The target is a CENP-V/GFA domain-containing protein from a Rhodospirillaceae bacterium.

Target sequence: MLEMHSGGCFCGAVRYSTKGQPARSAVCHCRYCQLRTGTAFGISVYFSEDQVTFNNSVCDTFSYNTESGNTATLSRCITCGTTVSWRISIEALSDLVGIAGGTFDPPTFWYDLGREAFTRSKADFCQIVAPESYEDSPIYNPVKRDDGHLKGGI

Starting minibinder sequence: MTPEQRVYIRHEKLRERLIRAEDEGDFALFDALADEMLADPDLARAAEKSPRTQAFLERREARRAQ

In silico complex, binder last:
């Protein structure tokens, strides 16, 4: 029936369990995802709140606004800094919990990828196998300079 | 938001409910949601273009053929 998976941060202080399949999943190449991960793209796996349980985890939060007017609030382990989950104000996603797709215990990438977004910012060395691919987004209209004004954390 | 984006979101939300119904083994609800999707011309076209949605519909047909 329901497929169960677990995951967490690098040091083990933050742990979660999921039940069932994710509502949504995406690779995102936008500048915000590059900065939050320190890698070429983010992997976002979204679940309804009743699908996810956190096991006495203690997280810090970091919130930011995008140039398109959305707010993201990242939850990260207070000990090791791994960003494990987040909430985002994009209407189509605002009632879902985002899980960092690389934080699942093996088999880490058990879920199917639903789409690839913001390929306008994709690093040249990446090629993502996804059933749908978008230069920006199928669910909202970003400003045309959405990732052009980020200071890159510098 | 464009009309195309609105159809995309409607399709995505209905697929989310298909996923949940299949996970829970509620195949009566799954079939009702699939029928709703296919009865709406916009959602039917979106489903046709979606390999993920087609996989759900293929599983439905395999299940019903048993």
């Amino acid at each position: 029936m329901l497929e169960m998976h677990s995951g967490g941060c690098f040091c083990g202080a933050v742990r979660y369990s999921t039940k069932g399949q994710p509502a949504r999943s995406a690779v995102c190449h936008c500048r915000y995802c590059q900065l939050r991960t320190g890698t070429a793209f983010g992997i976002s796996v979204y679940f309804s709140e009743d699908q996810v349980t956190f096991n006495n985890s203690v997280c810090d939060t970091f919130s930011y606004n995008t140039e398109s007017g959305n707010t993201a609030t990242l939850s990260r382990c207070i000990t090791c800094g791994t960003t494990v989950s987040w909430r985002i104000s994009i209407e189509a996603l605002s009632d879902l919990v985002g899980i960092a797709g690389g934080t699942f215990d093996p088999p880490t990438f058990w879920y199917d990828l639903g789409r690839e977004a913001f390929t306008r910012s994709k690093a040249d060395f990446c090629q993502i196998v996804a059933p749908e691919s978008y230069e920006d987004s199928p669910i909202y209209n970003p400003v045309k300079r959405d990732d052009g004004h980020l200071k890159g954390g510098i | 938001m464009t009309p195309e984006q609105r159809v995309y979101i409607r399709h995505e939300k209905l697929r989310e409910r298909l996923i949940r119904a299949e996970d829970e083994g509620d195949f009566a609800l799954f079939d009702a949601l699939a029928d709703e999707m296919l009865a709406d011309p916009d959602l039917a076209r979106a489903a046709e273009k979606s390999p993920r949605t087609q996989a759900f519909l293929e599983r439905r047909e395999a299940r019903r053929a048993q």

All structures and binding outcomes described here are computed predictions, not experimental measurements.

## Round 1: Positions 8 and 9

With Y8→R + I9→V, predicted binding is reduced relative to the starting design. In the binder's first helix, Y8 hydrogen-bonds to the target's R115 and E132 and rests against P138 and I139, while I9 meets target A92 and I139. Arginine trades the aromatic ring for a positive charge near R115, and valine shortens a nonpolar contact. The variant cannot be placed reliably on the target, and either edit could be responsible.

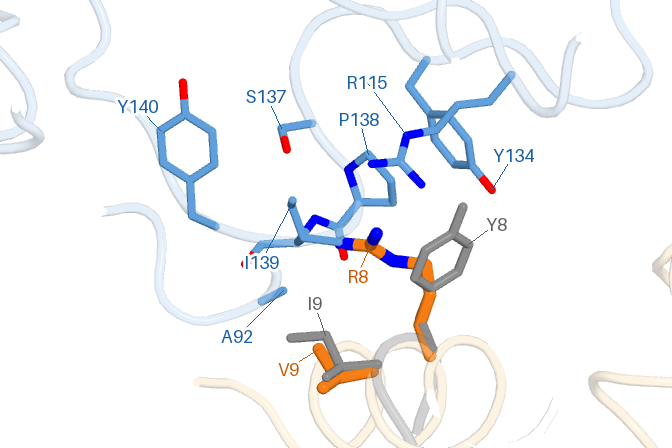
Y8→R + I9→V laid onto the earlier pose near target A92, R115, P138 and I139, with old side chains gray, new ones orange and target residues blue. Only one of the repeated predictions is pictured each time, with dashes for its possible hydrogen bonds; the text goes by what most predictions agree on, which may be fewer bonds.

## Round 2: Position 20

R20→Q is predicted to weaken binding. The binder's R20, farther along the first helix, forms a salt bridge with D50 in a target helix. Glutamine can still hydrogen-bond, but it is shorter and neutral, and the variant's position on the target becomes uncertain. Since this is the only edit, arginine's charge or reach probably matters here.

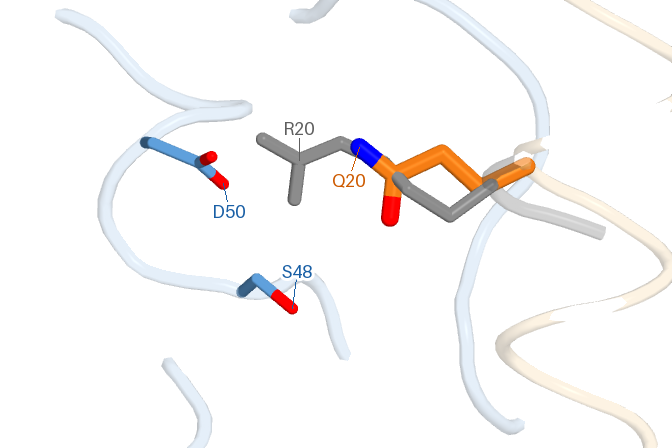
R20→Q beside target S48 and D50.

## Round 3: Positions 8 and 19

Y8→A + I19→N reduces predicted binding. Alanine removes both the hydroxyl that binder Y8 offers to target R115 and E132 and the ring that lies against P138 and I139. Asparagine puts a polar group where binder I19 leans on target Q21. No dependable bound arrangement emerges. The result is consistent with a need for tyrosine at position 8, though the second edit may contribute.

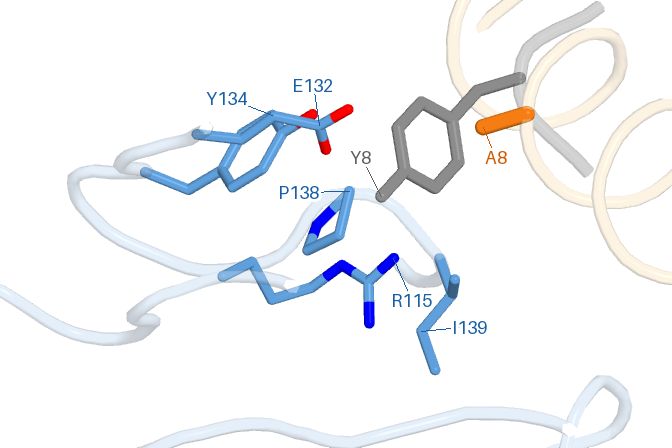
Y8→A among target R115, E132, P138 and I139.

## Round 4: Positions 13, 15 and 23

Predicted binding falls with K13→E + R15→K + D23→N, all in the first helix. Binder K13 sits near the like-charged target R24, so reversing its charge looks attractive, and R15 has no lasting contact. Binder D23, however, nestles against target L2, G20 and Q21 and hydrogen-bonds to the Q21 backbone, a bond that a neutral amide might hold less well. The variant has no trustworthy placement, leaving the three effects unresolved.

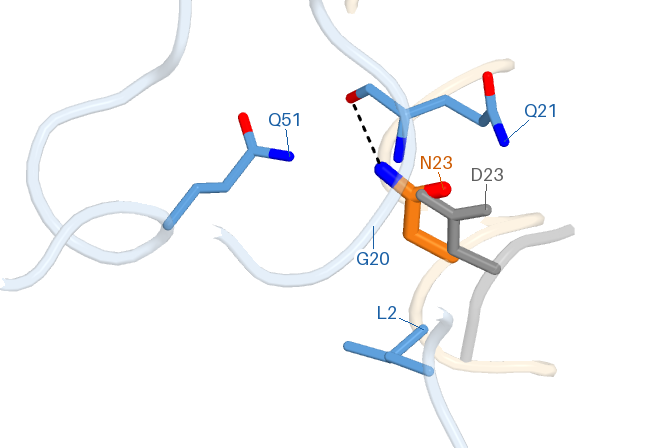
D23→N beside target L2, G20 and Q21.

## Round 5: Positions 20 and 52

R20→P + R52→A is predicted to weaken binding. Proline gives up the binder's salt bridge to target D50 and, lacking a backbone NH, tends to disrupt a helix. In the binder's fourth helix, alanine removes the long side chain that lies against target G114. How this variant would bind is unclear. Losing R20 could suffice, as in round 2, so little can be concluded about position 52.

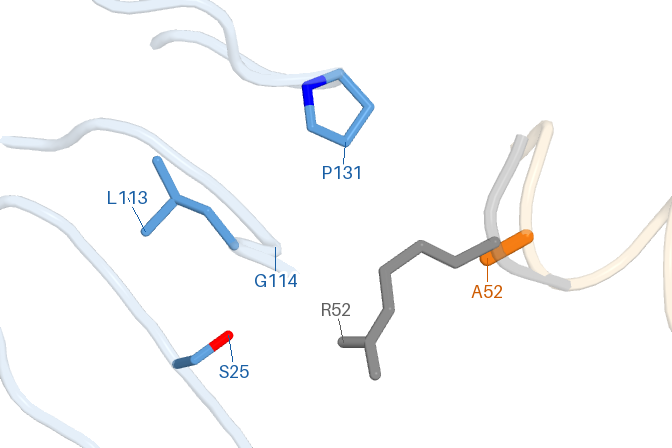
R52→A near target L113, G114 and P131.

## Round 6: Positions 2, 24 and 50

With T2→D + E24→H + S50→I, predicted binding is improved, and this variant replaces the starting design as the current lead. Binder E24 only grazes target L2, whereas H24 settles against it. In a binder loop, I50 likewise turns a marginal contact with target E132 into real packing. Position 2 still just brushes target N141, and binder R20 gains contact with target Q51. A ring and a branched hydrocarbon plausibly cover these surfaces better than the polar groups they replace, though no edit is tested alone.

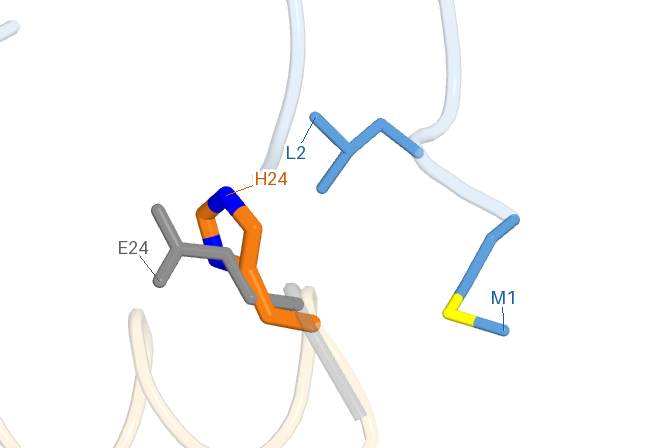
E24→H beside target M1 and L2.

## Round 7: Positions 9 and 24

I9→Y + H24→M reduces predicted binding compared with the current lead. Binder Y9 keeps contact with target A92 and reaches E91, but loses the contact isoleucine makes with I139. M24 lies against target L2, as histidine does. Elsewhere, binder R6 gains a salt bridge to target E91, and binder E16 loses a hydrogen bond to target S48. One reading is that compact isoleucine fits between A92 and I139 better than a long aromatic side chain.

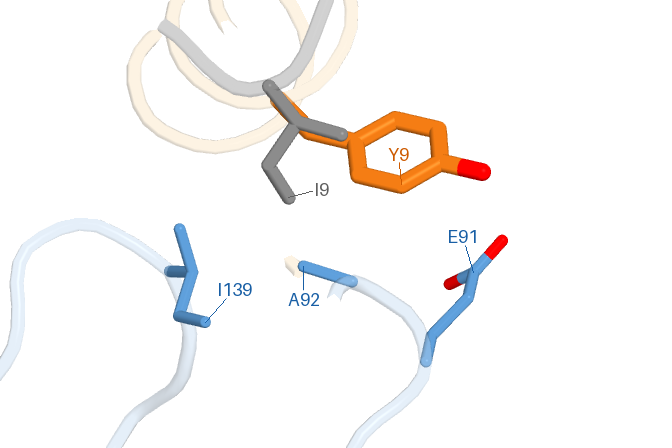
I9→Y near target E91, A92 and I139.

## Round 8: Position 1

M1→V is predicted to strengthen binding and joins the current lead. The binder's first residue skims target E91, I139 and N141 before and after, with valine also brushing Y140. Binder Q5 gains packing against target P138. However, binder E12 loses its salt bridge to target R24 in this model and approaches the like-charged E132, and binder E16 loses its hydrogen bond to target S48. These mixed shifts do not clearly explain the gain.

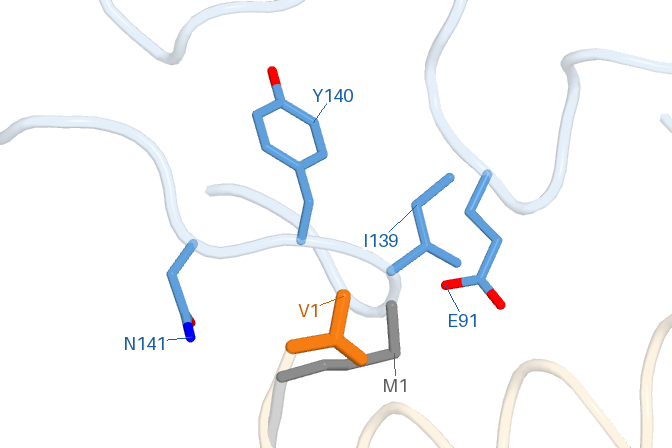
M1→V near target E91, I139, Y140 and N141.

## Round 9: Positions 52 and 56

Predicted binding improves with R52→Q + F56→L, both in the fourth helix, and the pair is carried forward. Binder R52 rests against target G114 and P131, whereas Q52 hydrogen-bonds to target R115. A neutral amide may be a better neighbour for that arginine than another positive charge. Binder E12 also sheds its close approach to target E132. Position 56 makes no persistent contact with either side chain, but an indirect contribution remains possible.

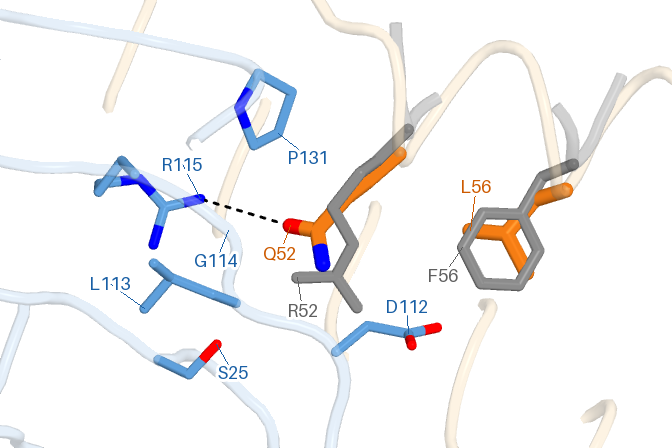
R52→Q + F56→L, with target G114, R115 and P131.

## Round 10: Positions 5 and 15

Q5→L + R15→E sharply reduces predicted binding. Binder Q5 lies against P138 and Y140 in a target loop and hydrogen-bonds to the Y140 backbone and to N141, bonds that a leucine side chain cannot make. Glutamate at binder position 15 might be expected to relieve repulsion from target R115, yet the variant finds no reliable placement. Loss of the glutamine amide is a plausible cause, though the charge reversal may also be costly.

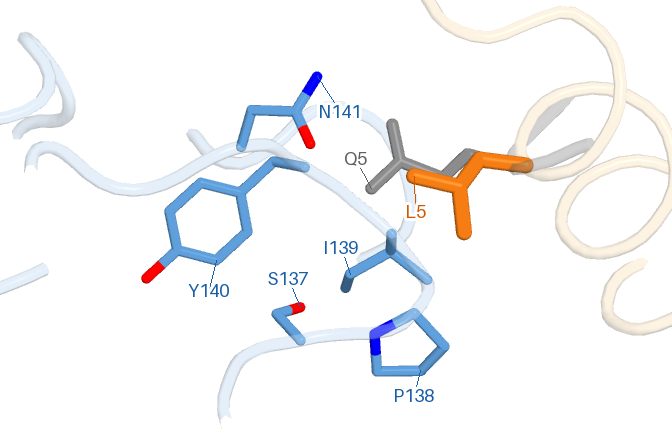
Q5→L laid onto the earlier pose beside target P138, Y140 and N141.

## Round 11: Positions 16 and 20

Although both edits preserve charge, E16→D + R20→K is predicted to weaken binding greatly. Binder E16 rests against target A23, near the like-charged D95, while the shorter D16 instead forms a salt bridge with target R24. K20 keeps the bridge to target D50 and hydrogen-bonds to S48, but lacks arginine's contact with Q51. Binder K13 also loses a hydrogen bond to the target's A92 backbone. The new polar contacts apparently do not compensate for the lost fit.

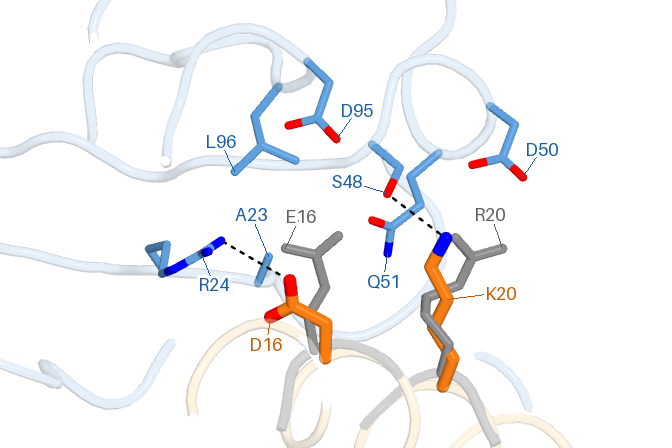
E16→D + R20→K among target A23, R24, S48, D50 and Q51.

## Round 12: Positions 15 and 16

With R15→A + E16→G, predicted binding is much reduced. The edits remove like-charge pairings of binder R15 with target R115 and binder E16 with target D95, but neither replacement holds any contact. Packing against target A23 disappears, as does binder K13's hydrogen bond to the A92 backbone. Glycine may also loosen the helix. Easing repulsion seems a poor trade when the contact surface goes with it.

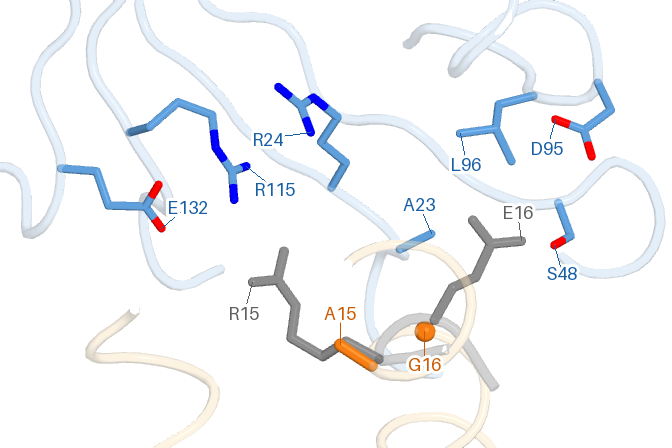
R15→A + E16→G near target A23, R24, D95 and R115.

## Round 13: Positions 17 and 46

R17→K + A46→Q is predicted to strengthen binding, and both edits enter the current lead. These positions, in the binder's first and third helices, have no sustained contact with the target before or after. The only interface change is that binder E12 stops packing against target R24, though they remain paired by a salt bridge. The contacts do not account for the improvement, which might arise within the binder itself.

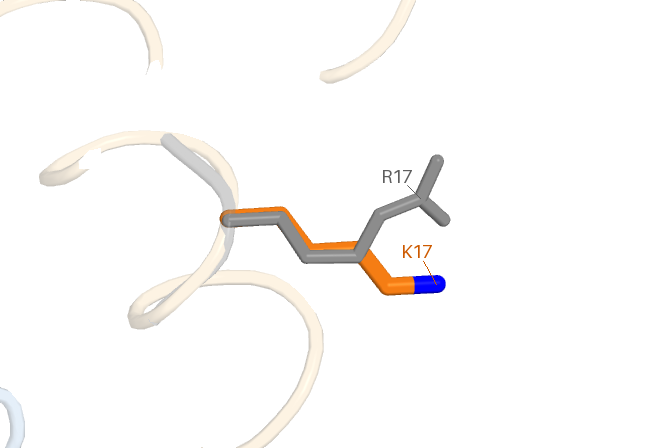
R17→K, with no target residue close enough to be drawn.

## Round 14: Position 12

E12→Y causes a large drop in predicted binding. From the middle of the first helix, binder E12 forms salt bridges with R24 and R115, both on target strands. Tyrosine is bulkier and has no negative charge to offer them, and the variant cannot be positioned with any certainty. This single edit strongly suggests that the arginine pair needs an acidic partner.

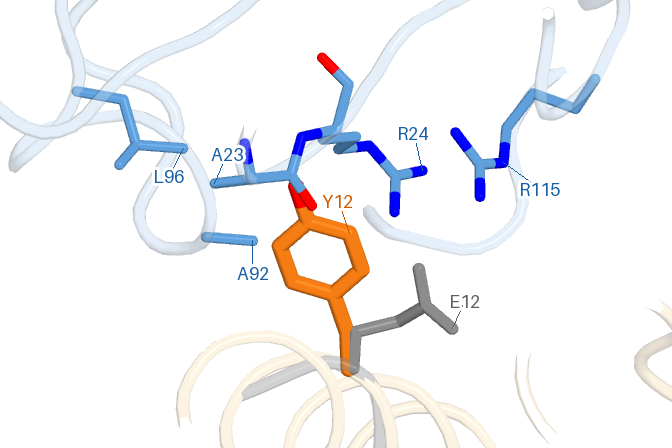
E12→Y laid onto the earlier pose near target R24 and R115.

## Round 15: Positions 5 and 9

Predicted binding is greatly reduced by Q5→M + I9→Y. Binder M5 lies against target P138, Y140 and N141, but makes none of glutamine's hydrogen bonds. Binder Y9 touches target A92 and again misses I139. Both edits therefore loosen the hold on the same target loop. Together with rounds 7 and 10, this suggests that the loop needs specific polar bonds and a close fit, which bulk alone does not supply.

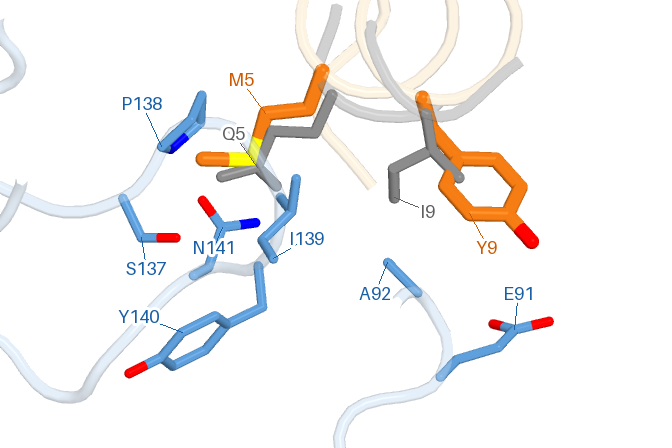
Q5→M + I9→Y beside target A92, P138, I139, Y140 and N141.

## Round 16: Positions 15 and 16

R15→K + E16→D is predicted to weaken binding. Binder R15 sits near target R24 and R115, while lysine stays close only to R115. Binder D16 again trades contact with target A23 for a salt bridge to R24, and binder K13 loses both its hydrogen bond and its packing with target A92. The charge pairing looks better, but every variant that shortens E16 loses the A23 contact and the K13 hydrogen bond, hinting that its length supports the local fit.

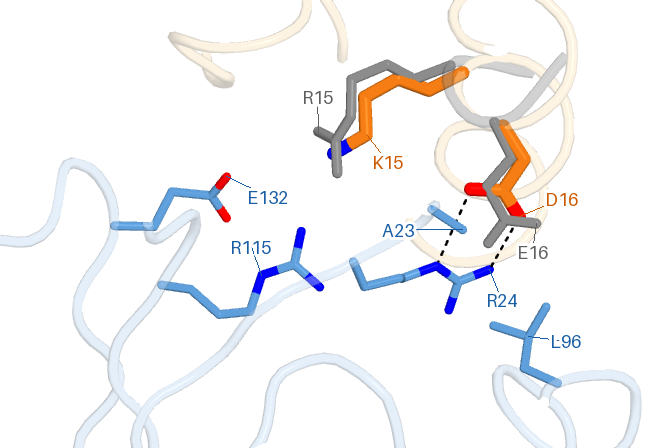
R15→K + E16→D near target A23, R24 and R115.

## Round 17: Positions 5, 6 and 20

With Q5→H + R6→N + R20→M, predicted binding falls steeply. Histidine alters the geometry with which binder Q5 bonds to target Y140 and N141. Asparagine removes the charge that pairs binder R6 with target E91. Methionine cannot reproduce binder R20's hydrogen bond to target S48 or its salt bridge to D50. With polar contacts disturbed at both ends of the helix, no convincing complex is obtained, and the cost cannot be assigned to one edit.

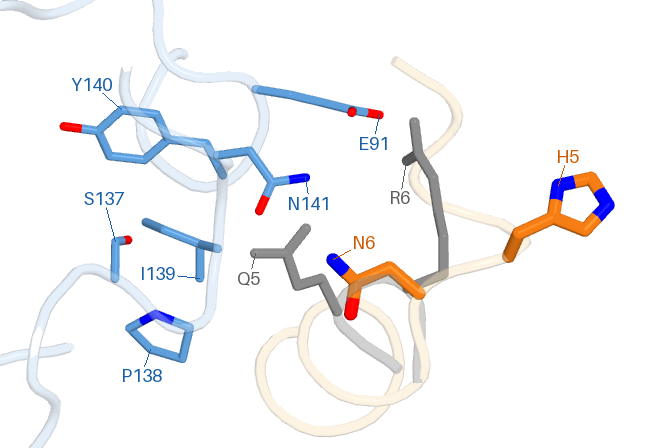
Q5→H + R6→N laid onto the earlier pose near target E91, Y140 and N141.

## Round 18: Position 51

P51→G markedly reduces predicted binding. At the start of the binder's fourth helix, P51 rests against target P131, a contact that glycine loses. Binder R15 gains a salt bridge to target E132 and is no longer close to R24, but this does not make up the difference. Proline probably supplies both a nonpolar surface and a rigid backbone here.

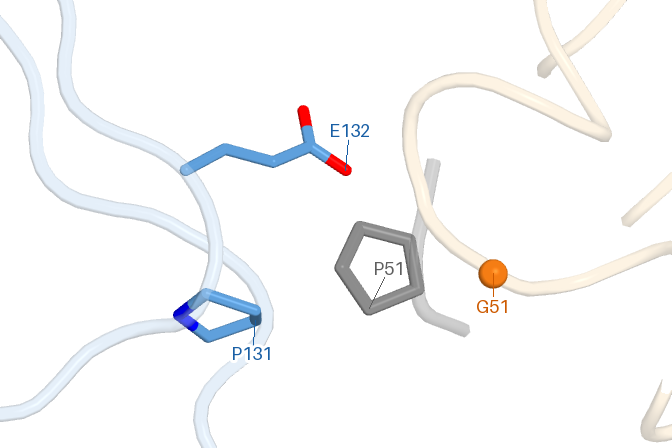
P51→G beside target P131 and E132.

## The final design

The best design overall is the lead from round 13, carrying M1→V + T2→D + R17→K + E24→H + A46→Q + S50→I + R52→Q + F56→L. Its predicted binding is much improved over the start, and its interface is modelled with confidence.

Final sequence: VDPEQRVYIRHEKLREKLIRAEDHGDFALFDALADEMLADPDLARQAEKIPQTQALLERREARRAQ

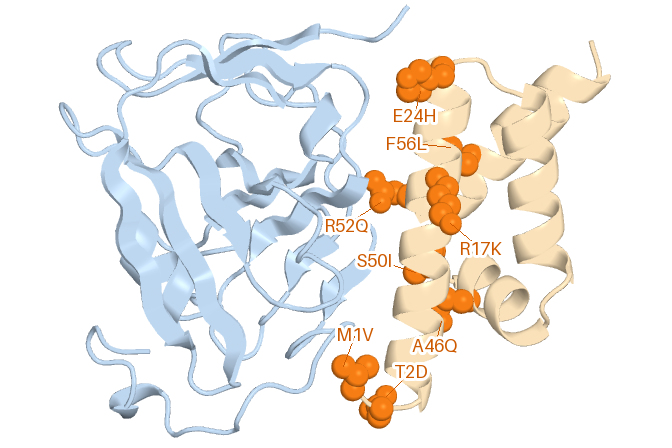
The final complex, with the target pale blue, the binder pale orange and side chains that differ from the start as orange spheres.

## What this target wants

The predictions favor a binder whose first helix carries most of the interface. The clearest preferences, supported by single edits, are for an acidic E12 between the target's R24 and R115, a long, positive R20 reaching target D50, and, outside that helix, a rigid P51 against target P131.

Combined edits suggest further preferences. Binder Q5 offers an amide to the target's Y140 backbone and N141, Y8 joins ring packing with hydrogen bonds to target R115 and E132, and I9 fits against target A92 and I139. Binder E16 has the length to meet target A23, and D23 bonds to the target's Q21 backbone. In the final model, binder R6 and K13 also pair with target E91 and D95, respectively.

The predicted gains come from the margins and beyond. Binder H24 against target L2 and I50 against target E132 belong to a favorable set of edits. So does the neutral Q52, although its hydrogen bond to target R115 does not persist in the final model.

The predictions argue against replacing the central polar side chains with nonpolar ones, enlarging position 9 to tyrosine, shortening position 16, or putting glycine or proline into the middle of the first helix. They also caution against judging by charge alone: variants that add a salt bridge or relieve a repulsion while giving up close packing are repeatedly predicted to bind more weakly.